# Designing a minibinder for an Mrr domain protein

An arginine on a loop sat at the heart of this binding site, with a phenylalanine-bearing helix, a greasy stretch of loop and several more basic side chains around it. It belonged to a restriction endonuclease type IV Mrr domain-containing protein from Thermoproteaceae, the target for a 79-residue minibinder.

The target sequence: MAEERFATKEDIKRIEDKIATKEQFEAIAISVEDSGREMVQYLLERRGYRRAAERLRLDADYEFDVYCNAGAITAVGEAKVRAGRRDVERTVERIRELQRRRPEKNSGGLVPVLYTLVAGPSAVQRAKELKMWLIESKREVVPLEEALG

The starting binder: SLELIFRYLPALLELDEQGDVDTDEIHEEIMRIAGLPTKAEKEREMKAFAKRLKKEHPGVDLNGRAFPVLKHIVFPGDQ

Predicted starting complex, target first:
Amino acid sequence: MAEERFATKEDIKRIEDKIATKEQFEAIAISVEDSGREMVQYLLERRGYRRAAERLRLDADYEFDVYCNAGAITAVGEAKVRAGRRDVERTVERIRELQRRRPEKNSGGLVPVLYTLVAGPSAVQRAKELKMWLIESKREVVPLEEALG
Amino acid sequence: SLELIFRYLPALLELDEQGDVDTDEIHEEIMRIAGLPTKAEKEREMKAFAKRLKKEHPGVDLNGRAFPVLKHIVFPGDQ
Repeated sequence: MAEERFATKEDIKRIEDKIATKEQFEAIAISVEDSGREMVQYLLERRGYRRAAERLRLDADYEFDVYCNAGAITAVGEAKVRAGRRDVERTVERIRELQRRRPEKNSGGLVPVLYTLVAGPSAVQRAKELKMWLIESKREVVPLEEALG
Repeated sequence: SLELIFRYLPALLELDEQGDVDTDEIHEEIMRIAGLPTKAEKEREMKAFAKRLKKEHPGVDLNGRAFPVLKHIVFPGDQ
């Protein structure tokens, strides 16, 4: 009776392992969001734009990880731990929705951006097709100038 | 471990390259299965996941290098 109501040592370890694994992925995702804003800001500074990259929060369920209105251009997008083809497509779709619903947020030329630790080849190809600035870690796999057209 | 996580990310992308999967959906499914309370439930759900993955994305190679990495996330104590 009492044994059935108490977790075994093995059960506790299993629970701790589950929490640690999920927490590790969540912690990496948060770190990637911070890194993405920092990298976008740095890359824009190298081009002469001196504006902070920030999170854009419009509603509780409507936000972007990366937003930088640098005047002549506005960079907006996401930071993801990994980027496949569909991540690129979804990011562009969300930005098109932003353009329709909040045109005041993109007063300069709008540049979709996706920062990631690792991007698949199909994601890179798709980003080129959709003119999205794609940054893998420290490398612009689709450069800002290519995304601008 | 961090090494396993860094092997996992490219593995998800390899599955996407093979069979045009939604890597977010795959990740959420792997996290769900990894969170099940018993090994028997994990095994049952992992088999069901593999069957569904192959049916919906027939280009995926379940015998390749990527899928075992996903299994290792679910069964980290197995060798």

In the starting model, the binder's first helix laid Ile5 and Tyr8 against target Phe25, and Leu9 and Leu12 against that central arginine, Arg82. Further along the binder, Asp20, Asp22 and Asp24 formed salt bridges with the target's arginines.

Nothing was measured in a lab: the structures and the verdict on each change all came from computer prediction. In each round, a script mutated the best design so far, called the template here. Every mutation was in the binder.

Round 1. With asparagine in place of Gly77, the variant was predicted to outperform the template. This loop position near the binder's tail had made no lasting contact, and the asparagine only grazed target Arg14. Elsewhere, binder Thr23 gained a hydrogen bond to target Arg82, Asp24 a salt bridge to target Lys80, and Met31 a contact with target Lys22, while His27 came off target Arg82. The benefit may therefore have been indirect. Asn77 was carried forward.

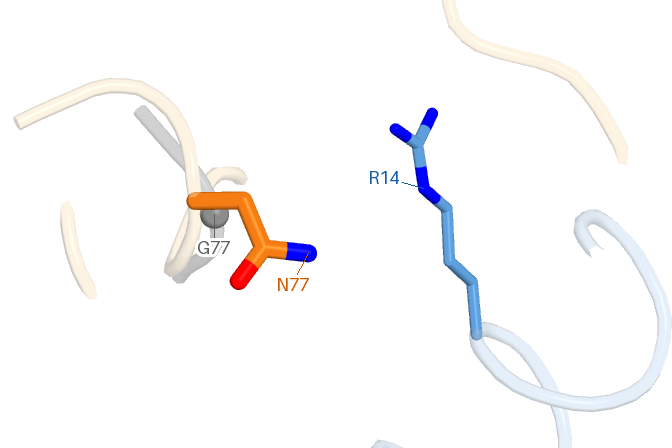
Asparagine (orange) in place of Gly77 (gray), with target Arg14 (blue). These views use one predicted model apiece and draw its polar contacts as dashes; some don't hold up in repeat predictions, and the text doesn't count them.

Round 2. The predicted effect of tyrosine in place of Leu2, asparagine in place of Leu9 and tyrosine in place of His72 was a large reduction in binding. The binder could no longer be placed reliably on the target. Of the original residues, only Leu9 had held steady contacts, nestling against target Val81, Arg82 and Val118. Losing that packing was a possible cause, but the mutations could not be judged separately.

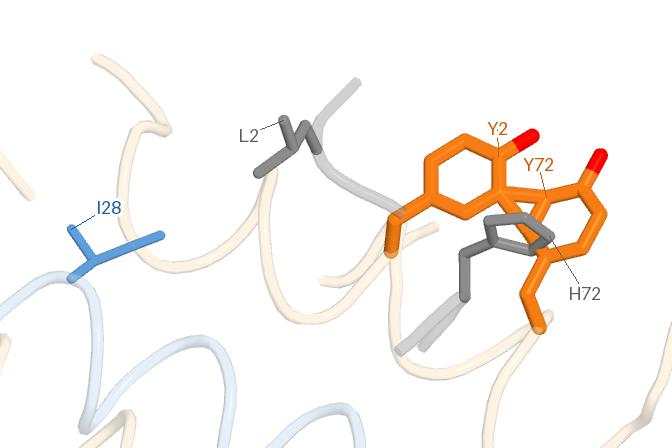
Tyrosines in place of Leu2 and His72, overlaid on the template's pose, with target Ile28.

Round 3. Once isoleucine stood in place of Val21, the modelled binding was neither appreciably tighter nor weaker. Both versions of this loop residue merely brushed target Arg86, so the extra carbon probably had little to do. Binder His27 regained its contact with target Arg82, and Asp24 lost its bridge to target Lys80. The template kept its valine.

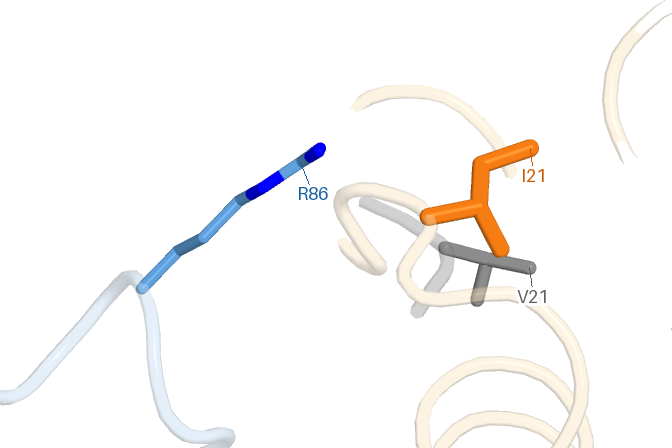
Isoleucine in place of Val21, beside target Arg86.

Round 4. Asparagine in place of Leu9, together with tyrosine in place of His72, greatly weakened predicted binding. Again no dependable complex emerged, so the collapse in round 2 had not required Tyr2. Putting a polar amide where leucine had met target Val81 and Val118 could have been costly, although its share of the loss remained tangled with that of Tyr72.

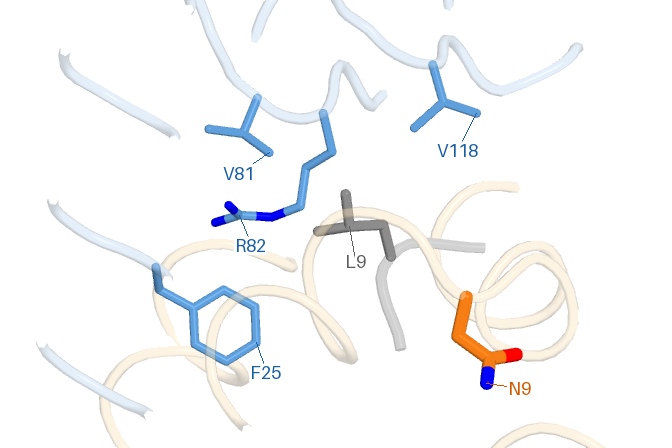
Asparagine in place of Leu9, overlaid on the template's pose, with target Phe25, Val81, Arg82 and Val118.

Round 5. In the simulated complex, a variant with valine in place of Leu9, isoleucine in place of Leu13 and lysine in place of Glu17 bound far less favorably than the template. Its position on the target was uncertain. Along the binder's first helix, Leu13 had covered target Arg82 and the loop from Val118 to Gly120, while Glu17 had rested on target Pro121 and hydrogen-bonded to the backbone and side chain of target Ser122. Lysine cannot accept hydrogen bonds as glutamate does, and valine and isoleucine suit helices less well than leucine. Any of these changes might have contributed.

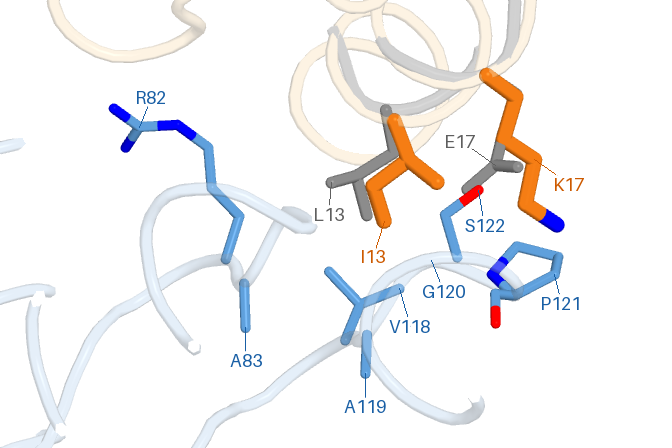
Isoleucine in place of Leu13 and lysine in place of Glu17, overlaid on the template's pose, with target Arg82, Ala83 and Val118 through Ser122.

Round 6. Against a variant with asparagine in place of Asp16 and aspartates in place of Val21 and His27, the template was predicted to be much the better binder. The variant found no convincing fit. Binder Asp16 had hydrogen-bonded to the backbone of target Arg85, and His27, in the second helix, had leaned on target Phe25. A carboxylate is a poor substitute for a ring against phenylalanine, which may explain part of the loss.

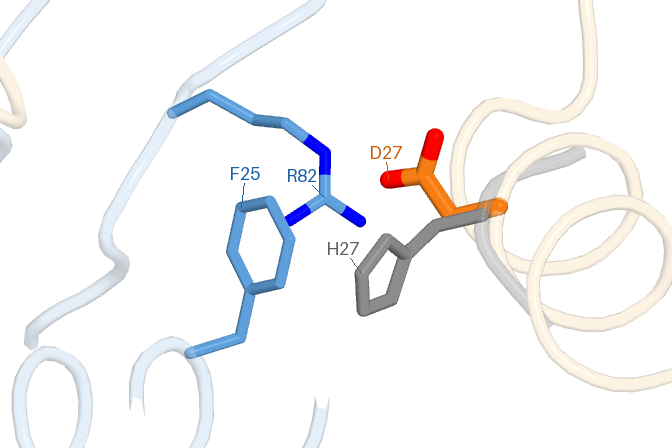
Aspartate in place of His27, overlaid on the template's pose, with target Phe25 and Arg82.

Round 7. The computed effect of glycine in place of Asp20 and tyrosine in place of His72 was roughly neutral. The binder's loop gave up a salt bridge and a backbone hydrogen bond to target Arg86, and Asp22 moved near the similarly charged target Asp87, all at little apparent cost. Position 72, in the fourth helix, had no stable contact before or after. Tyr72 was thus tolerable in this setting, though neither mutation was kept.

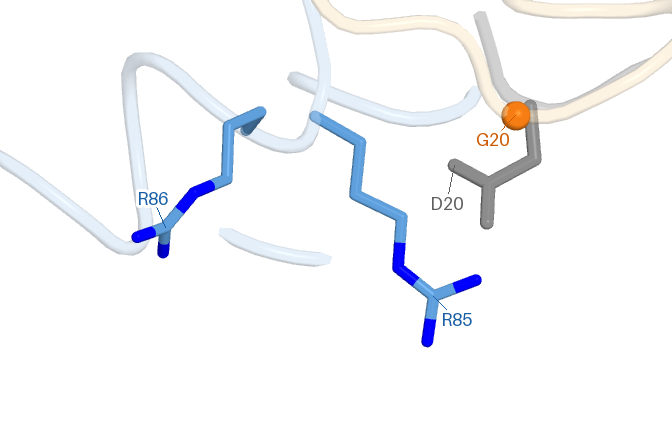
Glycine in place of Asp20, with target Arg85 and Arg86.

Round 8. Once isoleucine was in place of Leu2 and glutamine in place of Ile5, the design became a far weaker binder in the prediction. Position 2 stayed clear of the target. Ile5 had fitted against target Gln24, Phe25 and Ile28, whereas the glutamine only skimmed target Leu117. The binder shifted, bringing Leu4 onto target Phe25 and ending the packing of Asp22 against target Arg86. The likeliest reading was that this target helix needed a hydrophobic partner at position 5, though that mutation was never tested alone.

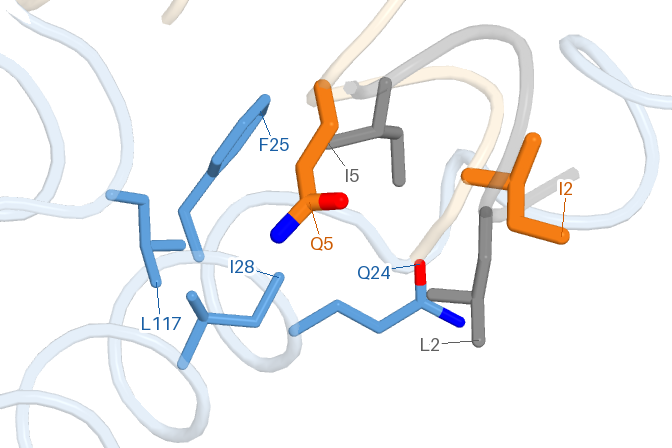
Glutamine in place of Ile5 and isoleucine in place of Leu2, with target Gln24, Phe25, Ile28 and Leu117.

Round 9. Tryptophan in place of Leu9, with valine in place of Asn77, weakened modelled binding. The large ring still met target Val81 and Arg82, but traded target Val118 for Phe25. At the binder's tail, valine lost the faint contact with target Arg14. Tryptophan may have fitted less well, or removing Asn77 may have undone the gain from round 1.

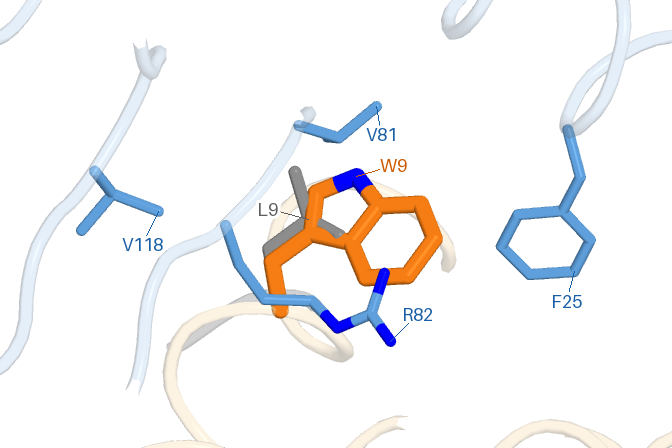
Tryptophan in place of Leu9, with target Phe25, Val81, Arg82 and Val118.

Round 10. In simulation, the variant with glutamate in place of Tyr8 and lysine in place of Glu17 bound much less favorably than the template. No trustworthy arrangement was found. The mutations removed an aromatic partner for target Phe25 and the carboxylate that had engaged target Ser122. Lys17 had now appeared in two severe losses, which made it suspect, but both times it had company.

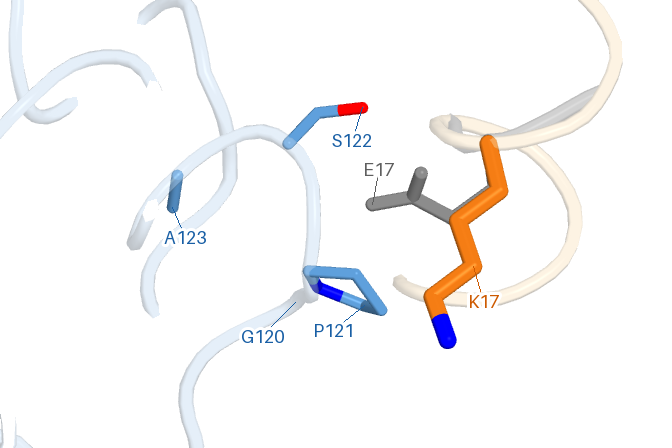
Lysine in place of Glu17, overlaid on the template's pose, with target Gly120, Pro121, Ser122 and Ala123.

Round 11. With glycine in place of Asp20 as its only mutation, the variant was predicted to roughly match the template. Just a glancing contact with target Arg86 remained, and binder His27 returned to target Arg82. The Asp20 salt bridge appeared dispensable, perhaps because ion pairs that compete with water often add little net stability. The template stayed as it was.

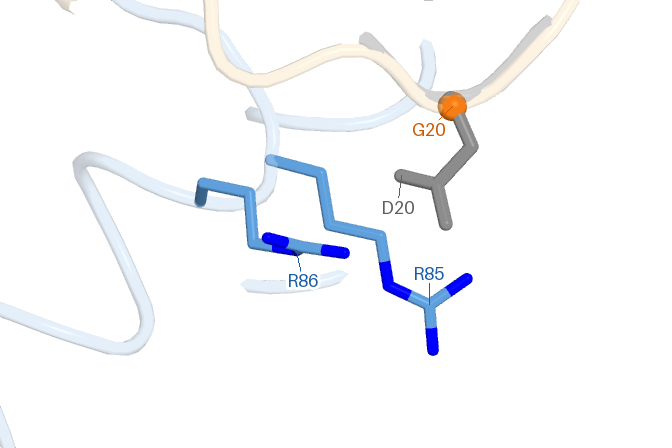
Glycine in place of Asp20, near target Arg85 and Arg86.

Round 12. The expected effect of phenylalanine in place of Asp22 and histidine in place of Asn77 was a steep drop in binding. The model could not settle on a complex. From the binder's loop, Asp22 had lain against target Arg86 and paired with target Arg90, and phenylalanine offered no charge to replace it. This acid may have mattered more than Asp20, although Asn77 was lost at the same time.

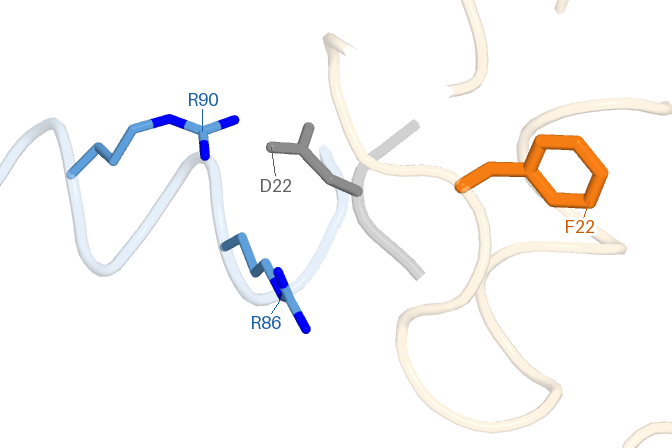
Phenylalanine in place of Asp22, overlaid on the template's pose, with target Arg86 and Arg90.

Round 13. Once it carried histidine in place of Asp22, leucine in place of Asp24 and valine in place of Pro37, the design became a much weaker predicted binder. Its placement was unreliable. Pro37 had made no persistent contact, but Asp24, early in the second helix, had bridged to target Lys80, Arg82 and Arg90 despite the nearby target Asp87. Removing both acids probably left that basic cluster without a complementary charge.

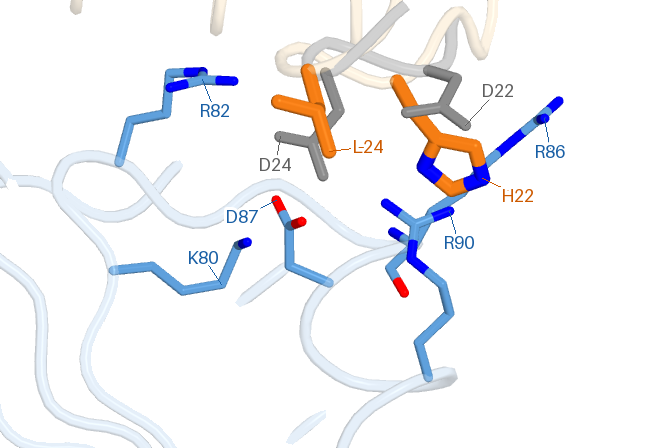
Leucine in place of Asp24 and histidine in place of Asp22, overlaid on the template's pose, with target Lys80, Arg82, Arg86, Asp87 and Arg90.

Round 14. Serine in place of Asp20 and alanine in place of Pro37 left predicted binding about unchanged. Neither new loop residue engaged the target steadily. Binder Thr23 lost a hydrogen bond to target Arg82, and Asp22 approached target Asp87. Neither mutation was kept, but the tolerance of alanine at position 37 pointed further toward the acids as the trouble in round 13.

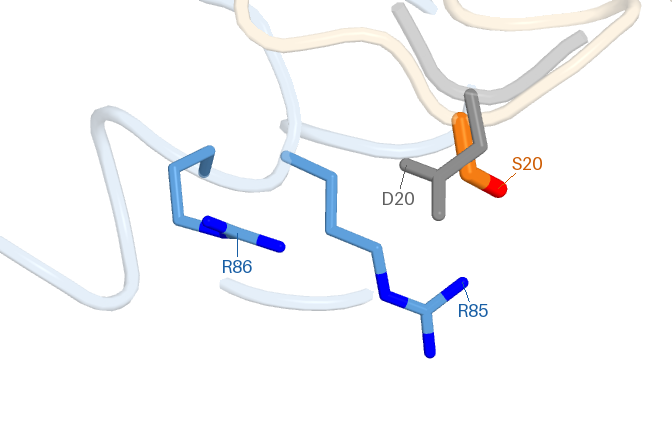
Serine in place of Asp20, with target Arg85 and Arg86.

Round 15. Modelled with the target, a variant with valine in place of Ser1, methionine in place of Leu12 and proline in place of Asp24 bound far less favorably than the template. It had no well-defined binding position. Ser1 had only flicked past target Gln24, while Leu12 had pressed on target Arg82. Proline removed the charge facing the target's basic cluster and may also have strained the backbone, making it a plausible but unproven cause.

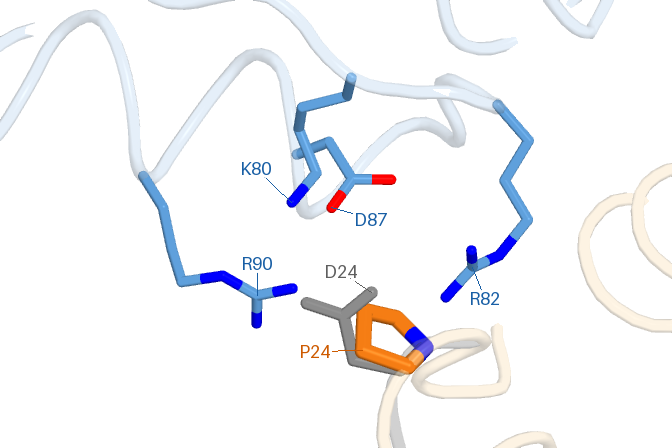
Proline in place of Asp24, overlaid on the template's pose, with target Lys80, Arg82, Asp87 and Arg90.

Round 16. Given tyrosine in place of Leu2, asparagine in place of Leu9 and glycine in place of Asp20, the binder was predicted to outperform the template. Asn9 gave up leucine's contacts with target Val81 and Val118, but stayed against target Arg82 and hydrogen-bonded to it, a natural pairing for an amide oxygen. Binder Thr23 also settled against that arginine. Tyr2 lightly touched target Ile28, and Gly20 grazed target Arg85 and Arg86. The contrast with round 2 was striking, since that variant differed only in having Asp20 and Tyr72. Perhaps glycine's flexibility helped accommodate Asn9, or Asn9 and Tyr72 were harmful together; the contacts did not decide it. All three mutations joined the template.

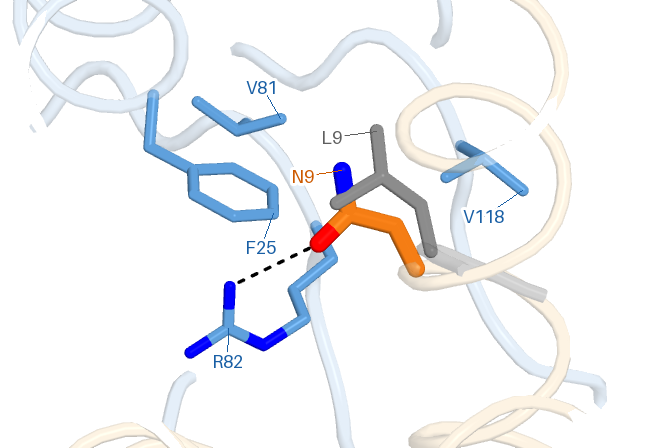
Asparagine in place of Leu9, with target Phe25, Val81, Arg82 and Val118.

Round 17. The predicted effect of methionine in place of Phe6 and lysine in place of Pro10 was an improvement in binding. Neither first-helix position had been in steady contact before. Now Met6 lay against target Leu117 and Val118, and Lys10 against target Val118, presumably through its hydrocarbon stem. Binder Ser1 also gained a contact with target Asp17 and a backbone-to-backbone hydrogen bond with target Ile19, while Leu4 reached target Lys18. Removing proline may have made the helix more regular, but neither mutation could be credited alone. Both were kept.

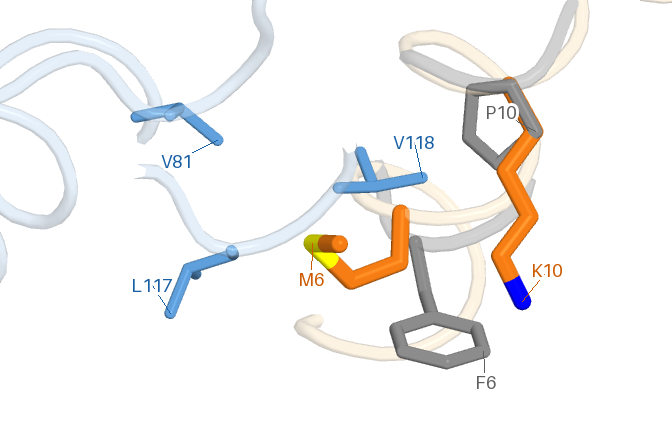
Methionine in place of Phe6 and lysine in place of Pro10, with the old binder overlaid on the new pose beside target Val81, Leu117 and Val118.

The design from round 17 was the best overall, carrying Tyr2, Met6, Asn9, Lys10, Gly20 and Asn77. It was predicted to bind far better than the starting design, and its interface was modelled with confidence.

The final binder: SYELIMRYNKALLELDEQGGVDTDEIHEEIMRIAGLPTKAEKEREMKAFAKRLKKEHPGVDLNGRAFPVLKHIVFPNDQ

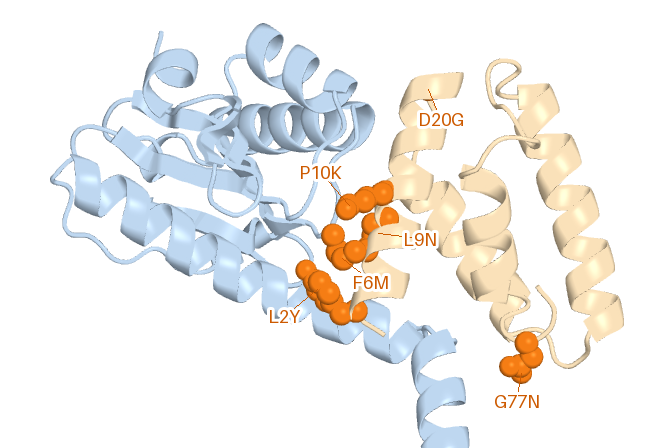
The final complex, with the target in pale blue, the binder in pale orange and the side chains changed from the start as orange spheres.

For this target, the predictions favored nonpolar cover over two patches. Binder Ile5, Tyr8, His27, Met31 and Ile73 gathered hydrophobic or aromatic side chains around target Phe25, while the long side chains of binder Met6, Lys10 and Leu13 covered the target loop around Val118. They also favored well-placed acids and hydrogen-bond partners: Asp22 and Asp24 facing target Lys80, Arg82, Arg86 and Arg90, Asp16 at the backbone of target Arg85, Glu17 at target Ser122, and Thr23 at target Arg82.

Binder position 9 depended on context. Leucine served, and asparagine was favored alongside Tyr2 and Gly20 but not in the variants carrying Tyr72 and Asp20. Position 20 did not need its charge, and asparagine at position 77 helped despite scarcely reaching the target. The changes to avoid, going by the predictions for variants with several mutations at once, were glutamine or acids facing target Phe25, a charge reversal at binder position 17, and loss of the binder's acids at positions 22 and 24.